Mutation trials on an antibody Fv against an eL8/eL30/eS12/Gadd45 domain protein

The target is a ribosomal protein eL8/eL30/eS12/Gadd45 domain-containing protein.

Target sequence: MQNKQKTLNLLGLAQKAGKLATGFDAVKISLSKNQAKLIFIGNDVSQNTKDKLNFLIRKKDVKLVDTFSSAEITQALGKERKLVSVTDSGFSKAMIKNLNEGV

Starting Fv, numbered sequentially along each chain: VH: QVQLVQSGAEVKKPGASVKVSCKASGYTFLDVFLHWVRQAPGQGLEWMGYIIPEYGILKYNEKFKGKATMTSDTSASTAYMELSSLRSDDTAVYYCARLGSPKSPGLGYWGQGTTVTVSS VL: DIVMTQSPSTLSASVGDRVTITCKASQSVKNYLAWYQQKPGKAPKLLISDANKLQSGVPSRFSGSGSGTEFTLTISSLQPDDFATYFCQQWQGGSATFGQGTKLEIK

All structures and binding outcomes here are computed predictions, not measurements.

Trial 1. Heavy Lys103→Arg and Pro105→Ser go into CDR-H3 of the starting design, the first reference. The lysine grazes target Lys16, and the proline has no lasting contact. Predicted verdict: neutral. Heavy Arg103 brushes target Lys16 and Gly78, heavy Ser105 stays clear, and heavy Ser104 gains a backbone hydrogen bond to target Lys16. These additions seem to count for little, and the reference stays.

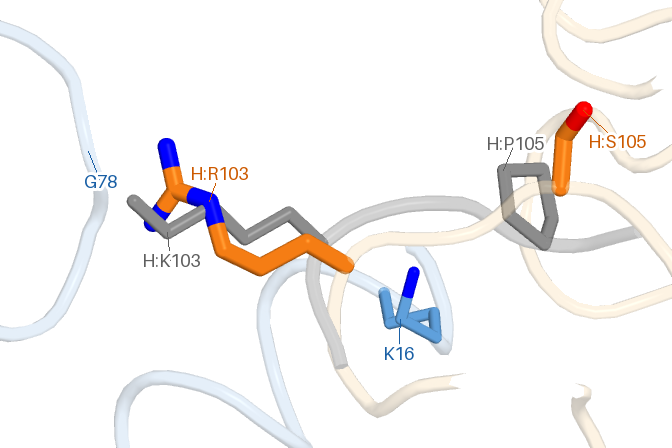
Heavy Lys103→Arg and Pro105→Ser near target Lys16 and Gly78, with old side chains gray, new ones orange and target residues blue. Only one of the repeated predictions is pictured each time, with dashes for its possible hydrogen bonds; the discussion ignores those that don't recur across predictions.

Trial 2. Heavy Ile52→Leu alters a CDR-H2 residue resting against target Phe91, and light Gly94→Arg replaces a CDR-L3 glycine that shares a backbone hydrogen bond with target Ala17. The pair is expected to weaken binding greatly and is dropped. No reliable pose emerges. Leucine's different branching may fit poorly, or arginine may crowd a close backbone approach.

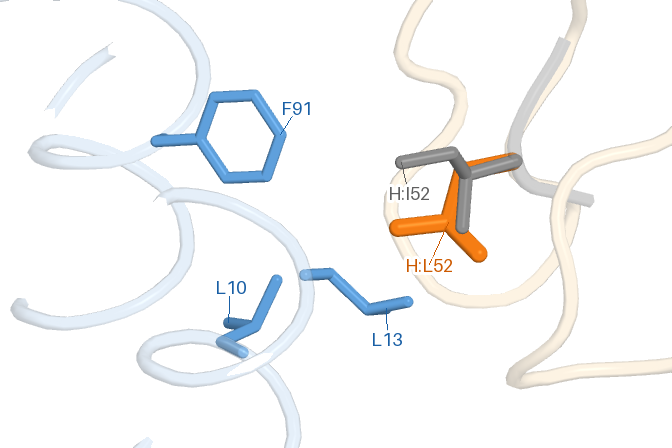
Heavy Ile52→Leu, overlaid on the reference pose, with target Leu10, Leu13 and Phe91.

Trial 3. Heavy Phe29→Ala trims a CDR-H1 residue with no regular target contact, while light Gly93→Lys adds a side chain where glycine skims target Ala17 and Gly18. If we introduce both, we expect tighter binding, and this becomes the reference. Light Lys93 lies against target Gly18, and heavy Ala29 makes no contact. The added packing may help, but neither mutation is tested alone.

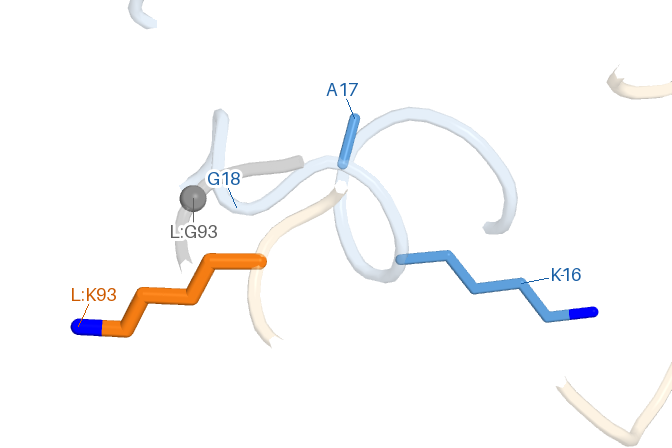
Light Gly93→Lys beside target Lys16, Ala17 and Gly18.

Trial 4. Heavy Ile57→Thr changes the CDR-H2 residue covering target Gly90 and Phe91. Light Gly94→Ser changes the glycine whose backbone now bonds to that of target Lys16. Once both are introduced, the modelled interaction weakens sharply, so the reference stands. The variant cannot be placed with confidence. Threonine may be too polar for the aromatic patch, and even serine may disturb a conformation that glycine allows.

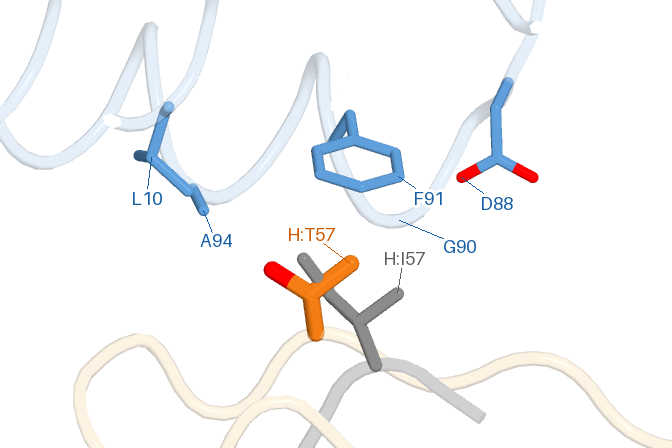
Heavy Ile57→Thr with target Leu10, Asp88, Gly90, Phe91 and Ala94.

Trial 5. The mutations are heavy Asp31→Arg and Phe33→Val in CDR-H1, and heavy Tyr55→Leu in CDR-H2. On the target, the aspartate grazes Leu13, the phenylalanine covers Leu13, Lys16 and Ala17, and the tyrosine meets Leu10 and Ala94. Prediction against the reference: far worse, not kept. There is no trustworthy pose, but replacing two rings with smaller side chains plausibly strips away hydrophobic packing.

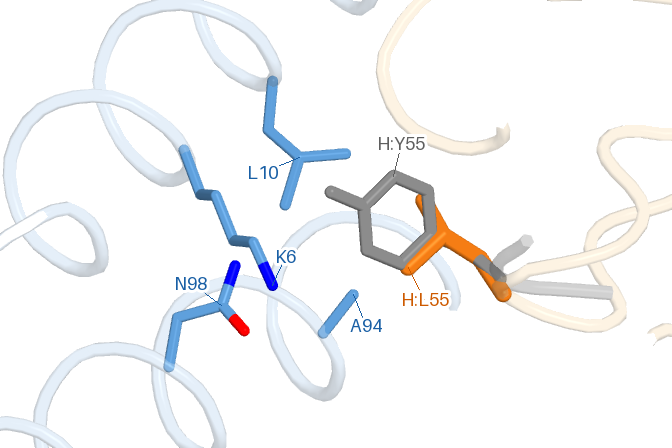
Heavy Tyr55→Leu, overlaid on the reference pose, with target Lys6, Leu10, Ala94 and Asn98.

Trial 6. Heavy Phe33→Met, heavy Ile57→Ser and light Gly94→Ile alter, respectively, the ring over target Leu13, the packing at target Phe91 and the backbone partner of target Lys16. Computed verdict: a large loss, and the set is discarded. The binding geometry is uncertain. Lost nonpolar surface and a branched residue in place of glycine could each contribute.

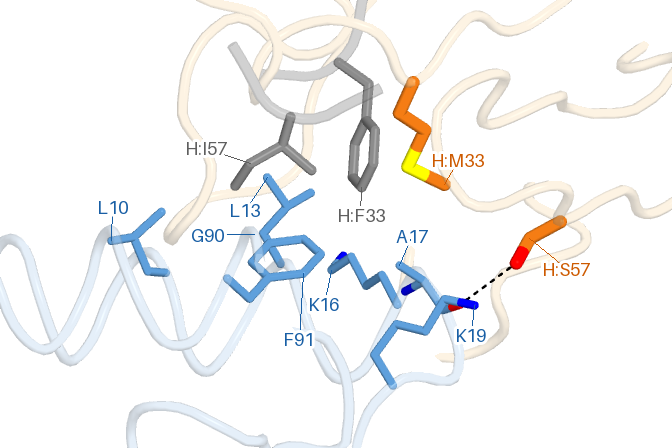
Heavy Phe33→Met and Ile57→Ser among target residues including Leu13, Lys16, Ala17 and Phe91.

Trial 7. Light Lys93→Ser and Gly94→Asn change neighbors that contact target Gly18 and the target Lys16 backbone, respectively. They are expected to weaken binding severely, leaving the reference in place. No dependable pose results. With the heavy chain untouched, CDR-L3 changes alone appear sufficient to upset the interface, perhaps by distorting that backbone contact.

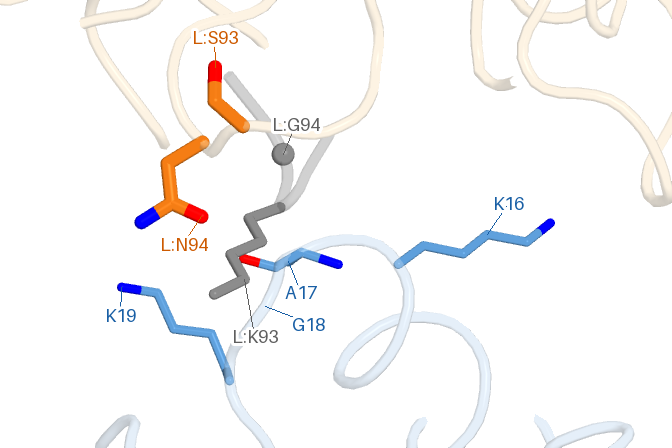
Light Lys93→Ser and Gly94→Asn, overlaid on the reference pose, with target Lys16 through Lys19.

Trial 8. Heavy Glu54→Met in CDR-H2 and Leu99→Thr in CDR-H3 replace residues without stable contacts in the reference, although the glutamate pairs with target Lys6 in the starting design. If we introduce them, the prediction is tighter binding, and both join the reference. Neither new residue engages the target, but heavy Tyr55 gains a hydrogen bond to target Asn98. The benefit may be indirect, through loop positioning.

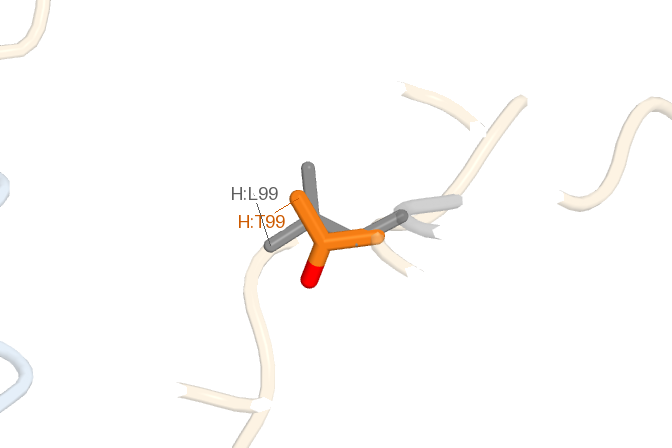
Heavy Leu99→Thr, with no target residue close enough to draw.

Trial 9. Heavy Pro105→Ser comes with light Asn52→Thr in CDR-L2, and neither old residue holds a target contact. Once they are introduced, the computed interaction persists essentially unaltered, so neither is kept. Heavy Ser105 grazes target Lys16, heavy Pro102 settles against target Leu13, and light Thr52 stays clear. These adjustments are apparently too minor to matter.

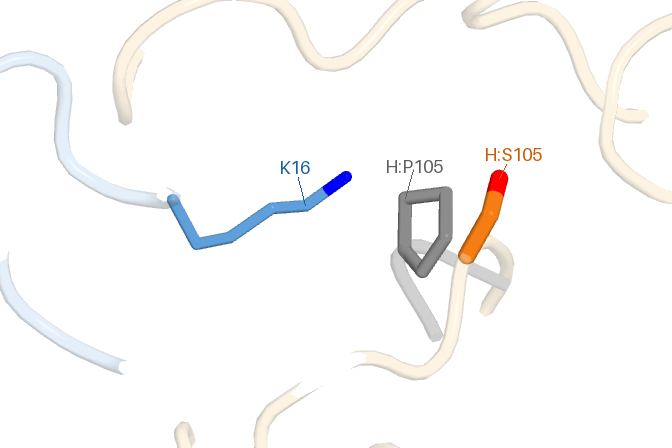
Heavy Pro105→Ser near target Lys16.

Trial 10. Heavy Thr99→Ala changes a noncontacting residue, and light Lys93→Gly removes a side chain that now only skims target Lys16, Ala17 and Gly18. Prediction against the reference: equivalent, not adopted. The alanine makes no contact, and the glycine skims the same residues. This suggests that light Lys93 is dispensable in this background.

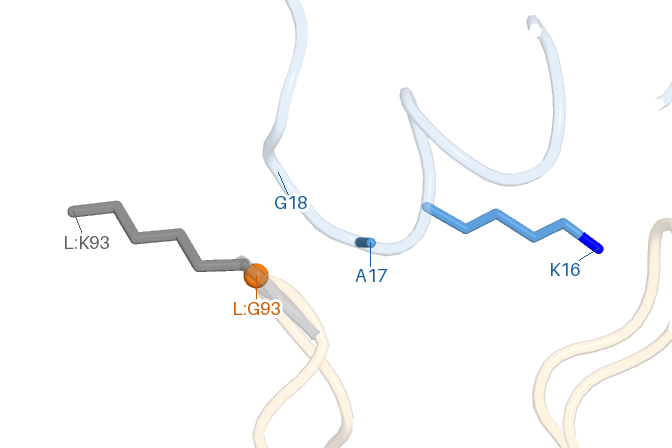
Light Lys93→Gly beside target Lys16, Ala17 and Gly18.

Trial 11. Heavy Ile57→Leu and light Gly94→Leu revisit the packing at target Gly90 and Phe91 and the backbone bond to target Lys16. Predicted verdict: loss, so the reference holds. Heavy Leu57 keeps both partners, while light Leu94 leans on target Lys16 without the backbone bond. Elsewhere, heavy Asp31 gains a hydrogen bond to target Asn9, and light Lys30 no longer sits near the like-charged target Lys79. The missing backbone bond may outweigh these changes, though its effect is not isolated.

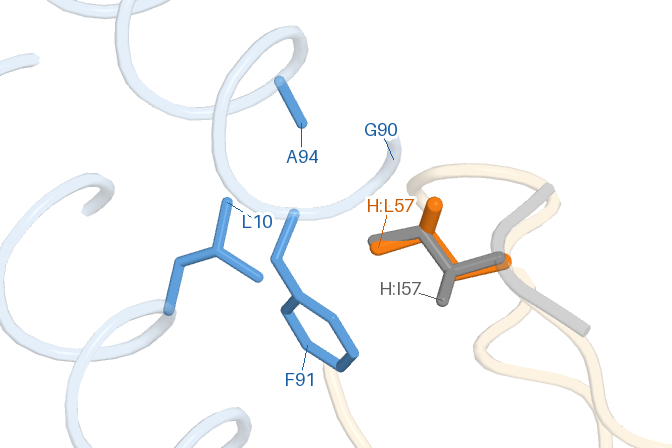
Heavy Ile57→Leu with target Leu10, Gly90, Phe91 and Ala94.

Trial 12. The mutations are heavy Val32→Phe, Tyr50→Leu and Ile57→Ser. The CDR-H1 valine has no persistent contact, the CDR-H2 tyrosine brushes target Ala17 and Phe91, and the isoleucine covers target Gly90 and Phe91. The set is expected to weaken binding greatly and is dropped. The pose shifts, with heavy Phe32 and Leu50 out of contact. Heavy Ser57 hydrogen-bonds to target Asp88 and joins heavy Tyr55 against target Phe91, while heavy Leu58 gains a backbone bond to target Lys19. However, heavy Ile52 leaves target Leu13, and heavy Tyr55 loses target Asn98. The new polar contacts seem a poor exchange for the earlier fit.

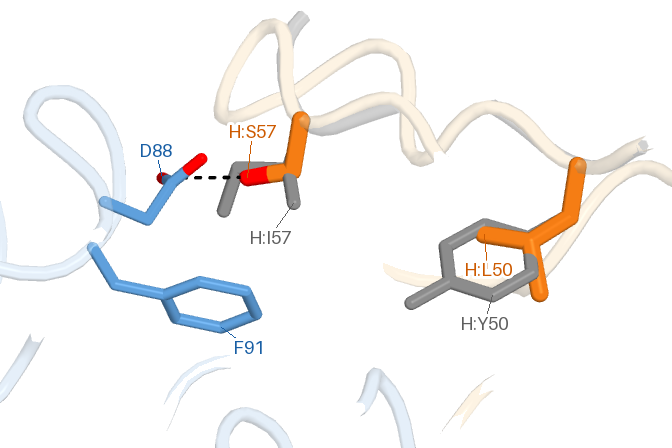
Heavy Ile57→Ser and Tyr50→Leu near target Asp88 and Phe91, with the reference overlaid on the new pose.

Trial 13. Heavy Tyr50→Val and light Lys93→His change residues with glancing contacts around target Ala17. Heavy Tyr55→His replaces the ring that meets target Leu10 and Ala94 and bonds to target Asn98. If we introduce all three, we expect much looser binding, so none is kept. The pose is different: heavy His55 rests on target Phe24, hydrogen-bonds to target Asp25 and Lys52, and makes a backbone bond with target Lys28. Heavy Val50 meets target Phe55, and light His93 grazes target Phe55 and Arg58. Losing both tyrosines may undermine the original site.

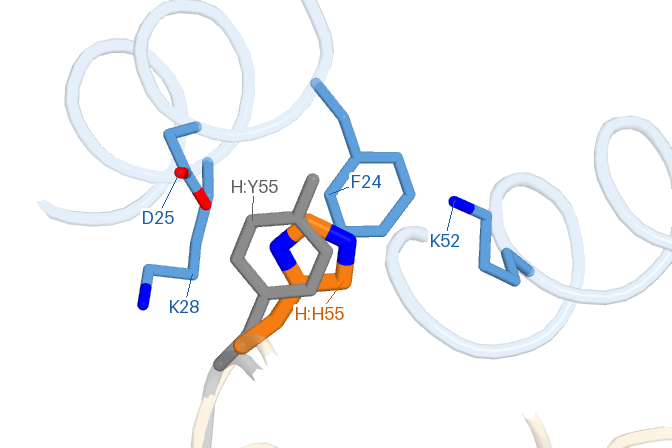
Heavy Tyr55→His with target Phe24, Asp25, Lys28 and Lys52, the reference overlaid on the new pose.

Trial 14. Heavy Lys103→Arg and Pro105→Ser return with light Tyr32→Asp in CDR-L1. The lysine hydrogen-bonds to the target Gln75 backbone, and the other two lack lasting contacts. Once these are introduced, the predicted interaction strengthens, giving a new reference. Light Asp32 forms a salt bridge with target Lys16, which heavy Ser105 grazes, and heavy Arg103 lies along target Leu77 and Gly78. Heavy Asp31 gains a hydrogen bond to target Asn9, and heavy Pro102 meets target Leu13. Since the heavy pair is neutral in trial 1, the salt bridge is the likeliest cause, although the background differs.

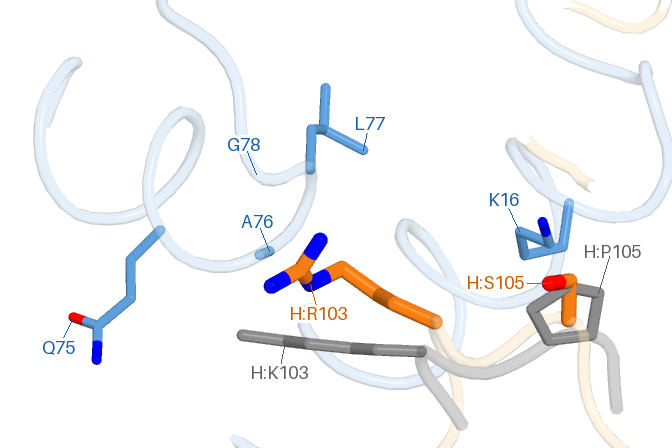
Heavy Lys103→Arg and Pro105→Ser with target Lys16 and Gln75 through Gly78.

Trial 15. Heavy Asp31→Tyr replaces a hydrogen-bond partner of target Asn9, and heavy Tyr55→Ala removes the side chain engaging target Leu10, Ala94 and Asn98. Prediction against the reference: worse, not kept. Heavy Tyr31 spreads over target Lys6, Asn9 and Leu10, retains the backbone bond to target Asn9 and hydrogen-bonds to target Asn98. Heavy Ala55 scarcely reaches target Ala94. The new ring apparently cannot make up for the two side chains removed.

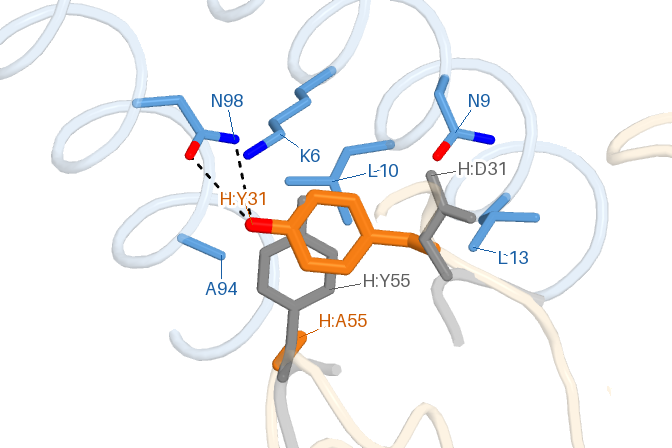
Heavy Asp31→Tyr and Tyr55→Ala among target residues including Asn9, Leu10, Ala94 and Asn98.

Trial 16. The mutations are heavy Ser105→Thr, light Trp91→Phe and light Lys93→Gly. The serine grazes target Lys16, the CDR-L3 tryptophan presses against that residue and bonds to its backbone, and light Lys93 rests on target Gly18. Computed verdict: neutral, and the reference stays. Light Phe91 keeps the packing but lacks the donor, heavy Thr105 hydrogen-bonds to target Lys16, and light Gly93 skims target Lys16 through Gly18. Heavy Lys59 also approaches the like-charged target Lys19. Gains and losses may cancel.

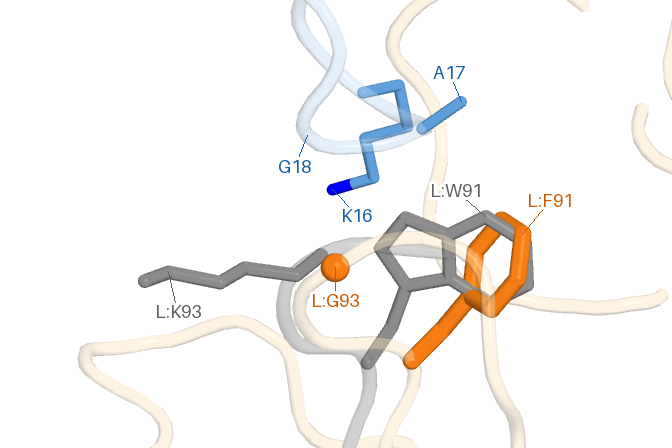
Light Lys93→Gly and Trp91→Phe beside target Lys16, Ala17 and Gly18.

The best design comes from trial 14. It has a confidently modelled interface and is predicted to bind far better than the start. It carries heavy Phe29→Ala, Glu54→Met, Leu99→Thr, Lys103→Arg and Pro105→Ser, with light Tyr32→Asp and Gly93→Lys.

Final sequence: VH: QVQLVQSGAEVKKPGASVKVSCKASGYTALDVFLHWVRQAPGQGLEWMGYIIPMYGILKYNEKFKGKATMTSDTSASTAYMELSSLRSDDTAVYYCARTGSPRSSGLGYWGQGTTVTVSS VL: DIVMTQSPSTLSASVGDRVTITCKASQSVKNDLAWYQQKPGKAPKLLISDANKLQSGVPSRFSGSGSGTEFTLTISSLQPDDFATYFCQQWQKGSATFGQGTKLEIK

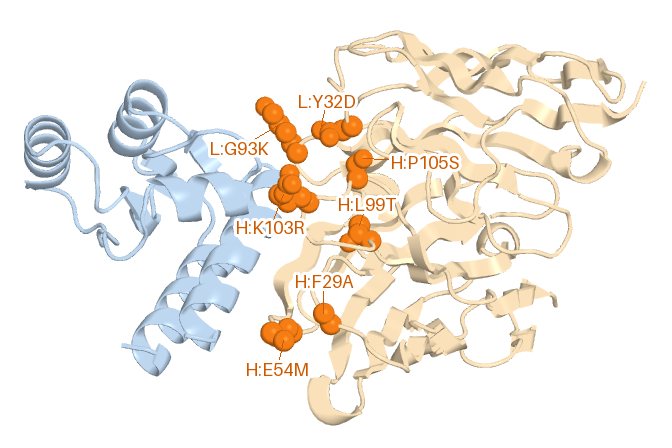
The whole final complex, with the target pale blue, the binder pale orange and side chains that differ from the start as orange spheres.

The predictions favor hydrophobic cover over the target's helical patch of Leu10, Leu13, Ala17, Phe91 and Ala94. Aromatic heavy Phe33 and Tyr55 and aliphatic heavy Ile52 and Ile57 supply most of it, with hydrogen bonds from heavy Asp31 to target Asn9 and heavy Tyr55 to target Asn98. Around target Lys16, they favor an acid at light position 32, an aromatic ring at light 91 and glycine at light 94 for the backbone bond. Light 93 and heavy 99, 103 and 105 appear more tolerant.

They argue against replacing light Gly94, making the hydrophobic residues smaller or more polar, and trading the established pose for new hydrogen bonds. Because every trial combines mutations, each preference for a single position remains an inference.